The target is a helix-hairpin-helix domain-containing protein from Methanosarcinales, possibly just one domain of it.

Target sequence: MNKMRFDVKCVKECLAKNKIVYTVRTWEGYTALSNVEVEGIGPCTKKRLMRVTGKEDLTKYLSLSGFGSLDDWWSKIRSFGACSGWLFEVRVIPVYSFSLPERFL

Starting nanobody, numbered sequentially along the chain: QVQLQESGGGLVQAGGSLRLSCAASGRSFLAVYMGWYRQAPGKERELVATIDRDGSTEYADSVRGRFTIARDNAKNTVYLQMNSLNPEDTAVYYCNALFINLKTRKPSWYWGQGTQVTVSS

Computed backbone of the complex, before any changes:
């Protein structure tokens, strides 16, 4: 199982809190759909959504990005030395969405 | 432990159909999330289709509308119905599943050995 790192704190916190985050990656080709493990959170589904070439592409994803404004989000993306990348949806797999019998533990 | 066994692969002509099956065997496990990956020669393994316990599905864009994933929770089996096959679908198809051990409550990923699908023109 491939691991996915989140070095930007607000993005990882969004994933942990909301069980979903939209994030941009500017390096190398990611596959269109995969499962990843996120340290401290658990198994997730990672889905590639669209090519991002400008700040305006991100408008409808802002509320689940971990950023407070498009300008902050875009500025962070550009701080990695790039003006484009791929937008990903990362969603926590609900492993414990049911009650397990205590006596079988 | 849990073992995953794929079946239903083979050689088929373009435009044809195949149905893959993946049966899980073992005790005291609950399947949370099941899916199919594929790997063509010289390419990275890619997730093709997934299904969660509630029956919600996701598909890679390259197979949407042609492939259908389904599961039978009573048999711990997941199926991949592959229609309108083309040569680009040629790959080894791997079953993959996330199980919870009911005794330890620990989740673990399991992989099958893979089944070859070859689509000829």
């Amino acid at each position: 199982m491939n691991k996915m790192r989140f070095d930007v704190k607000c993005v990882k916190e969004c994933l942990a809190k909301n069980k979903i985050v939209y994030t941009v990656r500017t390096w190398e080709g990611y596959t269109a759909l995969s499962n990843v493990e996120v340290e401290g959170i658990g198994p997730c589904t990672k889905k590639r959504l669209m090519r991002v070439t400008g700040k305006e592409d991100l408008t409808k994803y802002l509320s689940l990005s971990g950023f407070g404004s498009l300008d902050d989000w875009w500025s962070k993306i550009r701080s990695f030395g790039a003006c484009s990348g791929w937008l990903f949806e990362v969603r926590v797999i609900p492993v414990y969405s049911f009650s397990l019998p205590e006596r079988f533990l | 432990q849990v073992q995953l066994q794929e079946s239903g692969g083979g050689l088929v002509q373009a435009g044809g159909s195949l149905r893959l099956s993946c049966a899980a065997s073992g005790r005291s496990f609950l399947a949370v999330y099941m899916g199919w990956y594929r790997q063509a020669p010289g390419k990275e393994r890619e997730l093709v289709a997934t299904i969660d316990r509630d029956g919600s599905t996701e598909y890679a864009d390259s197979v949407r509308g042609r492939f259908t994933i389904a599961r039978d929770n009573a048999k711990n089996t997941v199926y991949l119905q592959m229609n309108s096959l083309n040569p680009e679908d040629t790959a080894v198809y791997y079953c993959n599943a996330l199980f919870i051990n009911l005794k330890t409550r620990k989740p673990s990923w399991y992989w099958g050995q893979g089944t070859q699908v070859t689509v000829s023109s």

Nothing here was measured in a lab: every structure and every outcome is a computed prediction.

The binder's Lys103, in CDR3, only grazes the target's Leu105. Is K103R predicted to compromise binding relative to the starting design?

Result: No, the two are about level, so the starting design remains the current lead. The arginine finds no lasting partner on the target. Exchanging one long, positive side chain for another probably matters little where there is so little contact.

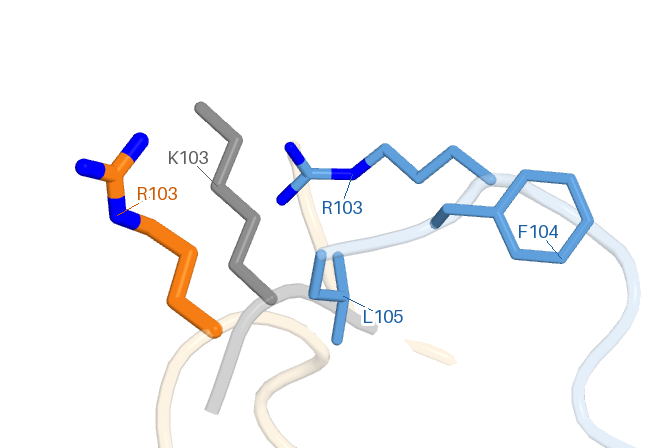
K103R near the target's Arg103, Phe104 and Leu105, with the old side chain in gray, the new one in orange and target residues in blue. In every panel, a dashed line is a polar contact in that particular model; the discussion ignores those that don't recur across predictions.

Also in CDR3, Leu98 rests on the target's Pro43, while Ile100 lies against its Val95, Tyr96 and Phe98. Is the variant combining L98N and I100F predicted to strengthen or weaken binding?

Result: It is predicted to weaken it greatly, and the pair is dropped. The variant has no reliable docked position. Putting a polar amide in place of a greasy leucine is a plausible cause, but this variant cannot separate the two swaps.

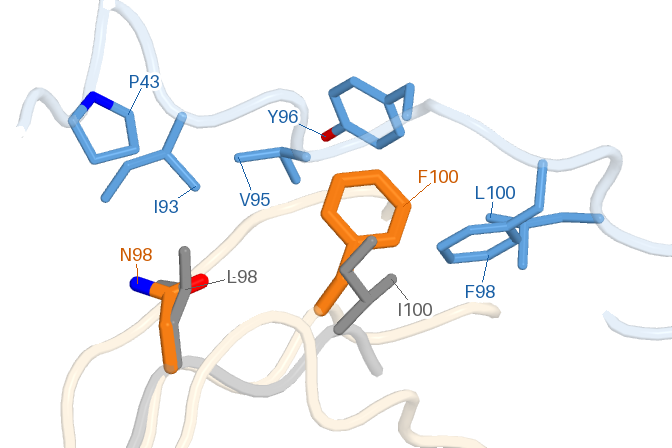
L98N and I100F laid onto the earlier design's pose, near the target's Pro43, Val95, Tyr96 and Phe98.

The binder's Trp109, in CDR3, spans the target's Met1, Asn35, Pro43 and Ile93. If only swaps that improve predicted binding are worth keeping, does W109Y qualify?

Result: It doesn't; predicted binding falls sharply, and the tryptophan stays. The complex can no longer be modelled with confidence. Tyrosine is aromatic too, but its single ring probably cannot cover the surface that tryptophan's two fused rings do.

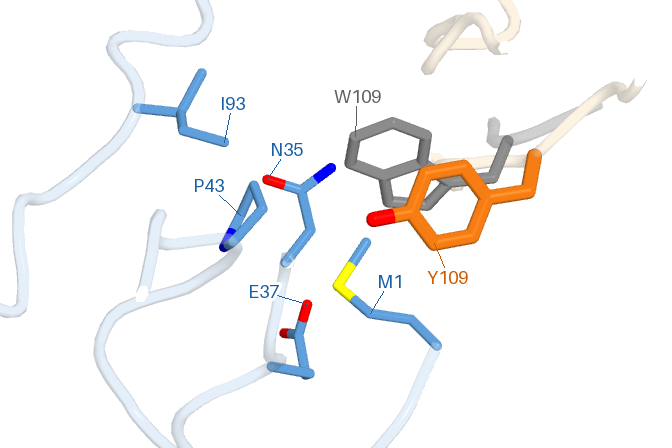
W109Y beside the target's Met1, Asn35, Glu37, Pro43 and Ile93.

Binder Ile100 sits on the target's Val95, Tyr96 and Phe98. Further along CDR3, Arg105 leans on the target's Leu100 and makes a backbone hydrogen bond with Tyr96. Are I100V and R105G together expected to increase affinity?

Result: No; a decrease is expected, and neither is kept. The variant's placement on the target is uncertain. Both swaps remove packing surface, and glycine may also loosen the loop, so either could be responsible.

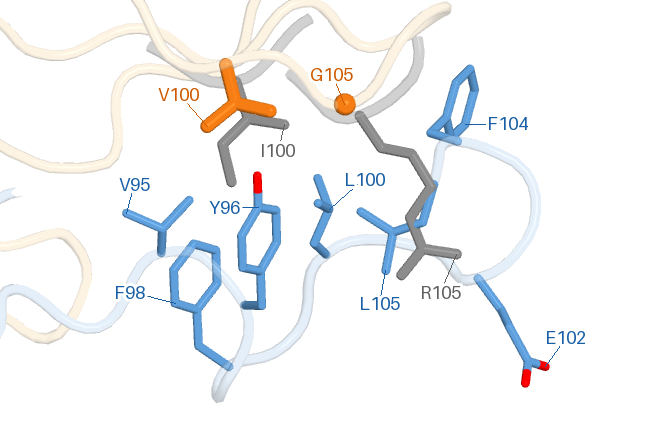
I100V and R105G near the target's Val95, Tyr96, Phe98 and Leu100.

Tyr59, in the binder's CDR2, just brushes the target's Leu33. True or false: with Y59L, the binder is predicted to bind less well than the current lead.

Result: False; predicted binding is about the same, and the lead is unchanged. Leucine brushes the same residue, while the binder's Tyr33 stops packing against the target's Asn35. Position 59 seems too peripheral for its ring to matter much.

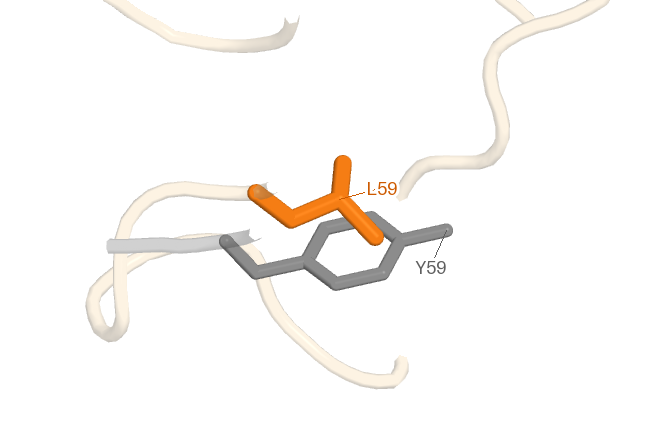
Y59L, with no target residue close enough to be drawn.

In CDR1, Leu30 nestles against the target's Phe98. Is it correct to say that the L30M variant outperforms the current lead in predicted binding?

Result: Incorrect; it is on par, and leucine stays. Methionine keeps the Phe98 contact and also reaches the target's Leu100 and Pro101. Either hydrophobic side chain appears to serve, and touching more residues brings no evident gain.

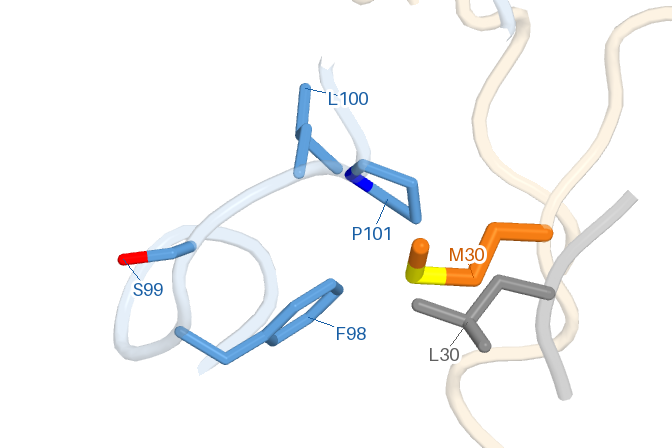
L30M beside the target's Phe98, Leu100 and Pro101.

Tyr33, in the binder's CDR1, hydrogen-bonds to the target's Asn35 and Thr45 and packs against Asn35 and Ile93. Does Y33N compromise predicted binding relative to the current lead?

Result: No, it is a predicted improvement, and this variant becomes the current lead. Asparagine keeps only the Ile93 contact. Elsewhere, the binder's Glu58 now sits near the target's Glu89, a pairing of like charges. These contacts don't explain the gain, though a smaller side chain might let the surrounding surfaces settle together more comfortably.

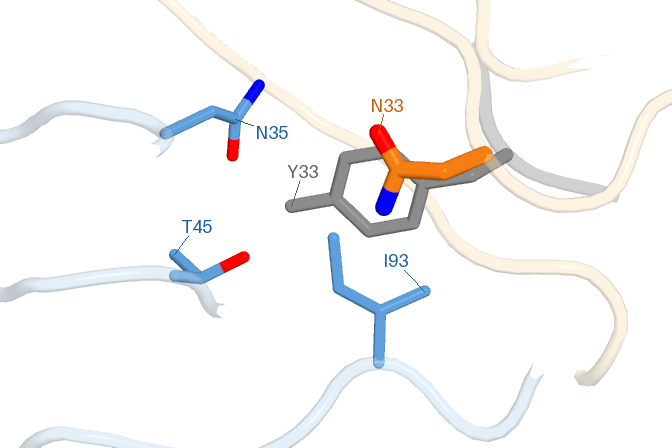
Y33N near the target's Asn35, Thr45 and Ile93.

Next door in CDR1, Val32 touches the target's Val95, and CDR3's Arg105 still has its backbone hydrogen bond with the target's Tyr96. Is the variant with V32T and R105G predicted to strengthen or weaken binding?

Result: It is predicted to weaken it severely, so both swaps are discarded. Neither new residue holds a lasting contact. The binder's Leu102, Pro107 and Trp109 also lose interactions with the target's Phe104, Val95 and Glu37, respectively. A polar hydroxyl facing valine and a floppier CDR3 are both reasonable suspects.

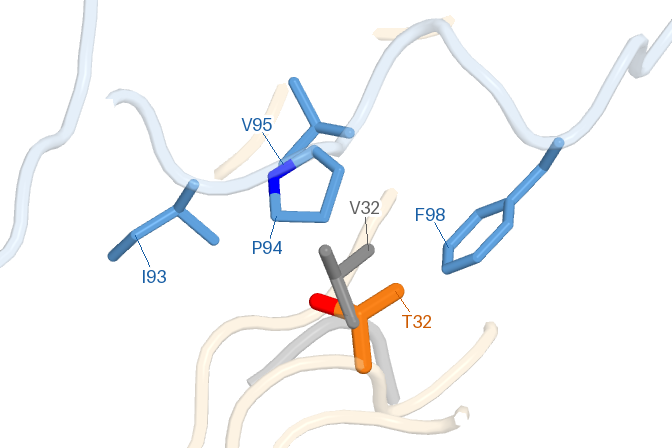
The V32T swap near the target's Ile93, Pro94, Val95 and Phe98.

In CDR3, Pro107 lies on the target's Val95. Trp109 covers the target's Met1, Asn35, Pro43 and Ile93, and in this lead also hydrogen-bonds to Glu37. If the bar is better predicted binding, does P107A with W109V qualify?

Result: It doesn't; predicted binding drops steeply, and the lead stands. No convincing bound arrangement emerges. Valine is much smaller than tryptophan, and alanine lacks proline's rigidity. The earlier W109Y result casts suspicion on position 109, but the share due to each swap is unknown.

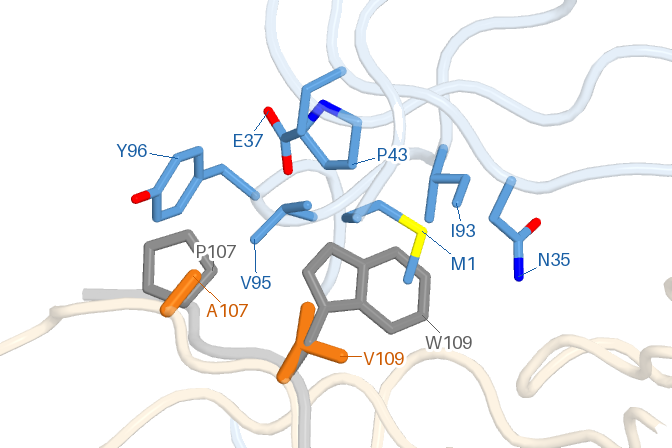
P107A and W109V laid onto the earlier design's pose, near the target's Met1, Asn35, Pro43, Ile93 and Val95.

Glu58, in CDR2, forms a salt bridge with the target's Lys47, packs against that lysine and Leu33, and lies close to the target's Glu89. Is E58D expected to increase affinity?

Result: No; little change is expected, and glutamate is retained. Aspartate reproduces the salt bridge, the packing and the nearby like charge. The target's flexible lysine can presumably meet an acid of either length.

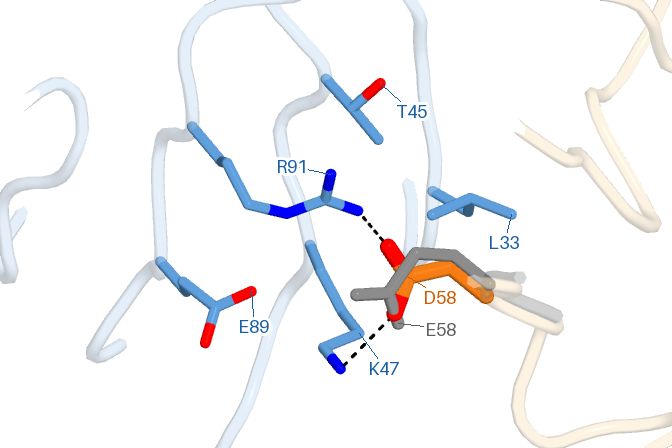
E58D among the target's Leu33, Lys47 and Glu89.

CDR1's Val32 contacts the target's Val95, and CDR3's Ile100 now packs only on the target's Tyr96. True or false: with V32I and I100F, predicted binding falls below that of the current lead.

Result: False; it is predicted to bind better, and both swaps join the lead. Ile32 reaches the target's Val95 and Phe98, while Phe100 spans Val95, Tyr96 and Phe98. The binder's Ser28 gains contact with the target's Phe104, and its Arg105 trades the Tyr96 hydrogen bond for one to Phe104's backbone.

Larger nonpolar side chains probably fill this hydrophobic patch more fully, though neither swap can be credited alone. Phenylalanine is evidently acceptable at position 100, which makes L98N the likelier problem in the earlier pair, albeit on a different lead.

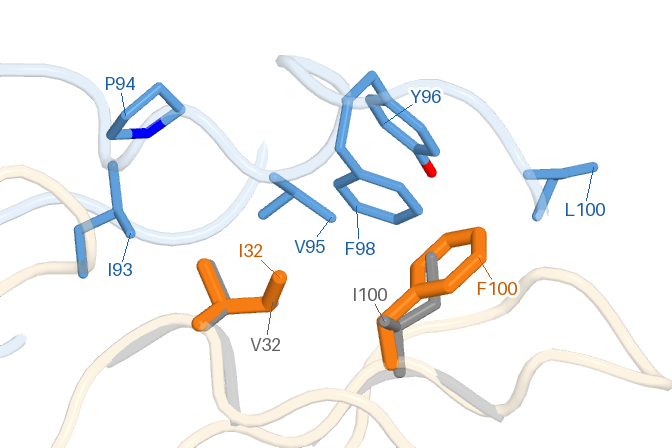
V32I and I100F against the target's Val95, Tyr96 and Phe98.

In the new lead, Trp109 still lies across the target's Met1, Asn35, Pro43 and Ile93 and hydrogen-bonds to Glu37. Is it correct to say that W109Y outperforms this lead in predicted binding?

Result: Incorrect; it underperforms by a wide margin and is set aside. Once again, there is no dependable model of the complex. The fuller packing at binder positions 32 and 100 apparently cannot make up for the smaller ring.

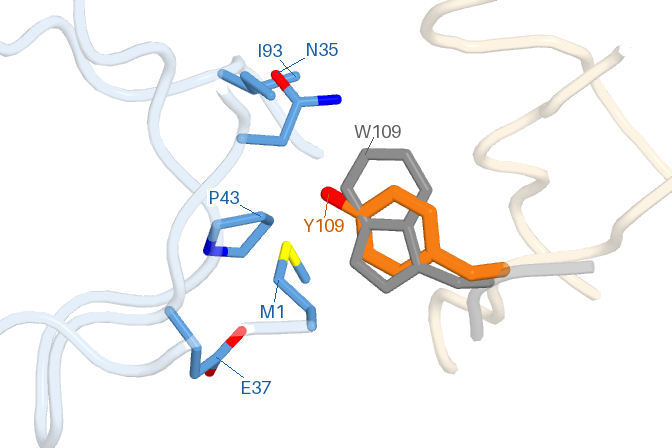
W109Y in the updated lead, near the target's Met1, Asn35, Glu37, Pro43 and Ile93.

Asp52, in the binder's CDR2, has no consistent contact with the target. Does D52N compromise predicted binding relative to the current lead?

Result: No, the prediction improves, and D52N is carried forward. Asparagine lightly touches the target's Ile93 and Pro94. Removing a charge beside these nonpolar residues may lower the cost of shedding water, though such faint contacts leave that uncertain. The binder's Trp109 loses its hydrogen bond to Glu37, suggesting that this bond is not the tryptophan's main contribution.

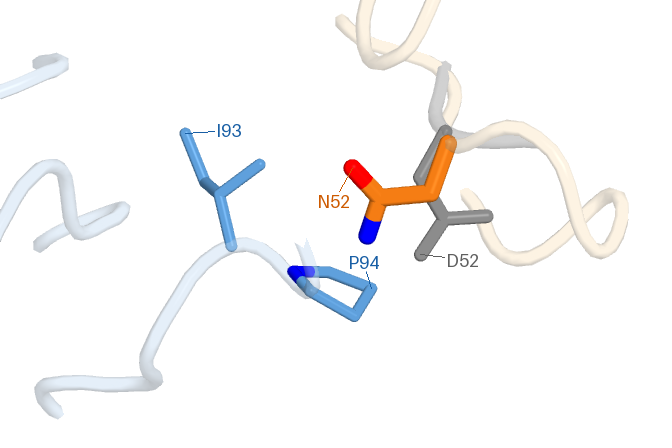
D52N beside the target's Ile93 and Pro94.

CDR3's Leu98 continues to rest on the target's Pro43. Is L98T, on its own, predicted to strengthen or weaken binding?

Result: It is predicted to weaken it greatly, and leucine stays. The variant cannot be placed on the target with confidence. Threonine is shorter and more polar, so it probably covers the proline ring poorly. That reading also fits the earlier variant containing L98N.

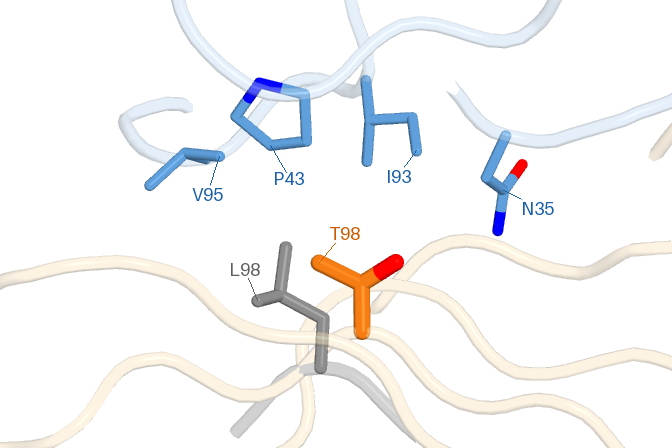
L98T near the target's Asn35, Pro43, Ile93 and Val95.

Within CDR3, Phe100 covers the target's Val95, Tyr96 and Phe98, and Trp109 covers its Met1, Asn35, Pro43 and Ile93. If only gains in predicted binding count, does F100L with W109Y qualify?

Result: It doesn't; predicted binding goes down, and neither swap is adopted. Leu100 on the binder keeps only Tyr96, and Tyr109 only Met1. The binder's Ser28, Leu102 and Lys103 all let go of the target's Phe104, although its Glu58 picks up Thr45 and its Arg105 regains the backbone bond with Tyr96.

Smaller side chains probably leave both patches underfilled. The contacts don't explain why this loss is milder than with W109Y alone in earlier leads.

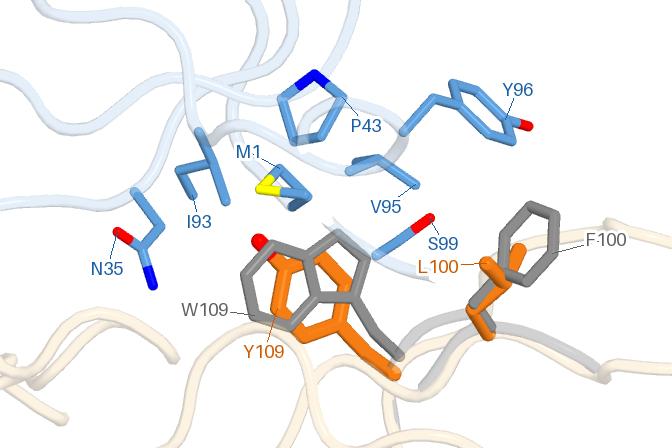
F100L and W109Y near the target's Met1, Pro43, Ile93, Val95 and Tyr96.

CDR3's Arg105 lies against the target's Leu100 and hydrogen-bonds to the backbone of its Phe104. Is R105Y expected to increase affinity?

Result: No; a decrease is expected, so arginine stays. Tyrosine merely skims the target's Tyr96, and the binder's Ser28 and Lys103 lose contact with Phe104. Arginine's reach and hydrogen bonding may help hold the target's tail in place, which would also fit the losses in both variants containing R105G.

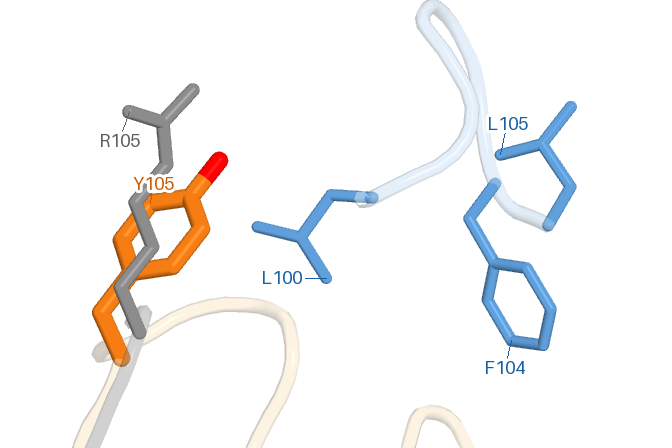
R105Y near the target's Leu100, Phe104 and Leu105.

The best design overall carries V32I, Y33N, D52N and I100F. It is predicted to bind far better than the starting nanobody, and its interface is modelled with confidence.

Final sequence: QVQLQESGGGLVQAGGSLRLSCAASGRSFLAINMGWYRQAPGKERELVATINRDGSTEYADSVRGRFTIARDNAKNTVYLQMNSLNPEDTAVYYCNALFFNLKTRKPSWYWGQGTQVTVSS

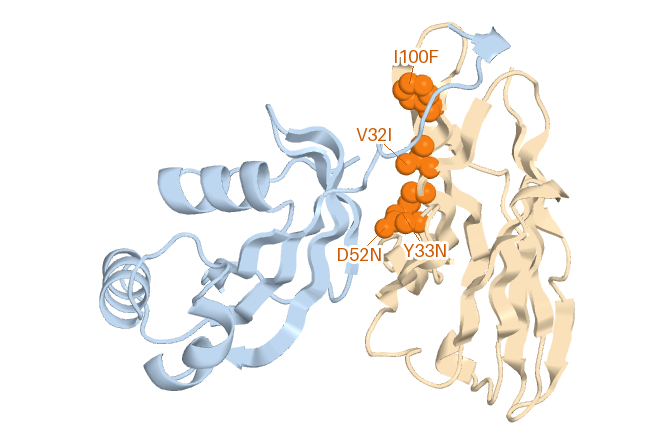
The whole final complex, with the target in pale blue, the binder in pale orange and the side chains that differ from the start as orange spheres.

So what does this target want from a binder? The predictions favor broad nonpolar coverage, mostly from CDR3. That means tryptophan at binder position 109, across the target's Met1, Asn35, Pro43 and Ile93, and leucine at 98, on Pro43. The target's loop patch of Val95, Tyr96 and Phe98 suits binder Ile32 and Phe100 as a pair, flanked by Pro107 and by leucine or methionine at 30. Arginine is favored at binder position 105, where it holds the target's Phe104 backbone while Ser28, Leu102 and Lys103 gather around that residue.

Near the target's Ile93, the predictions prefer a compact, neutral asparagine to the binder's original tyrosine at 33 or aspartate at 52. Either acid at binder position 58 pairs with the target's Lys47, and positions 59 and 103 tolerate the swaps tried. What they argue against is shrinking Trp109, making Leu98 short and polar, replacing Arg105, or assuming that more contacts and hydrogen bonds always make a better design.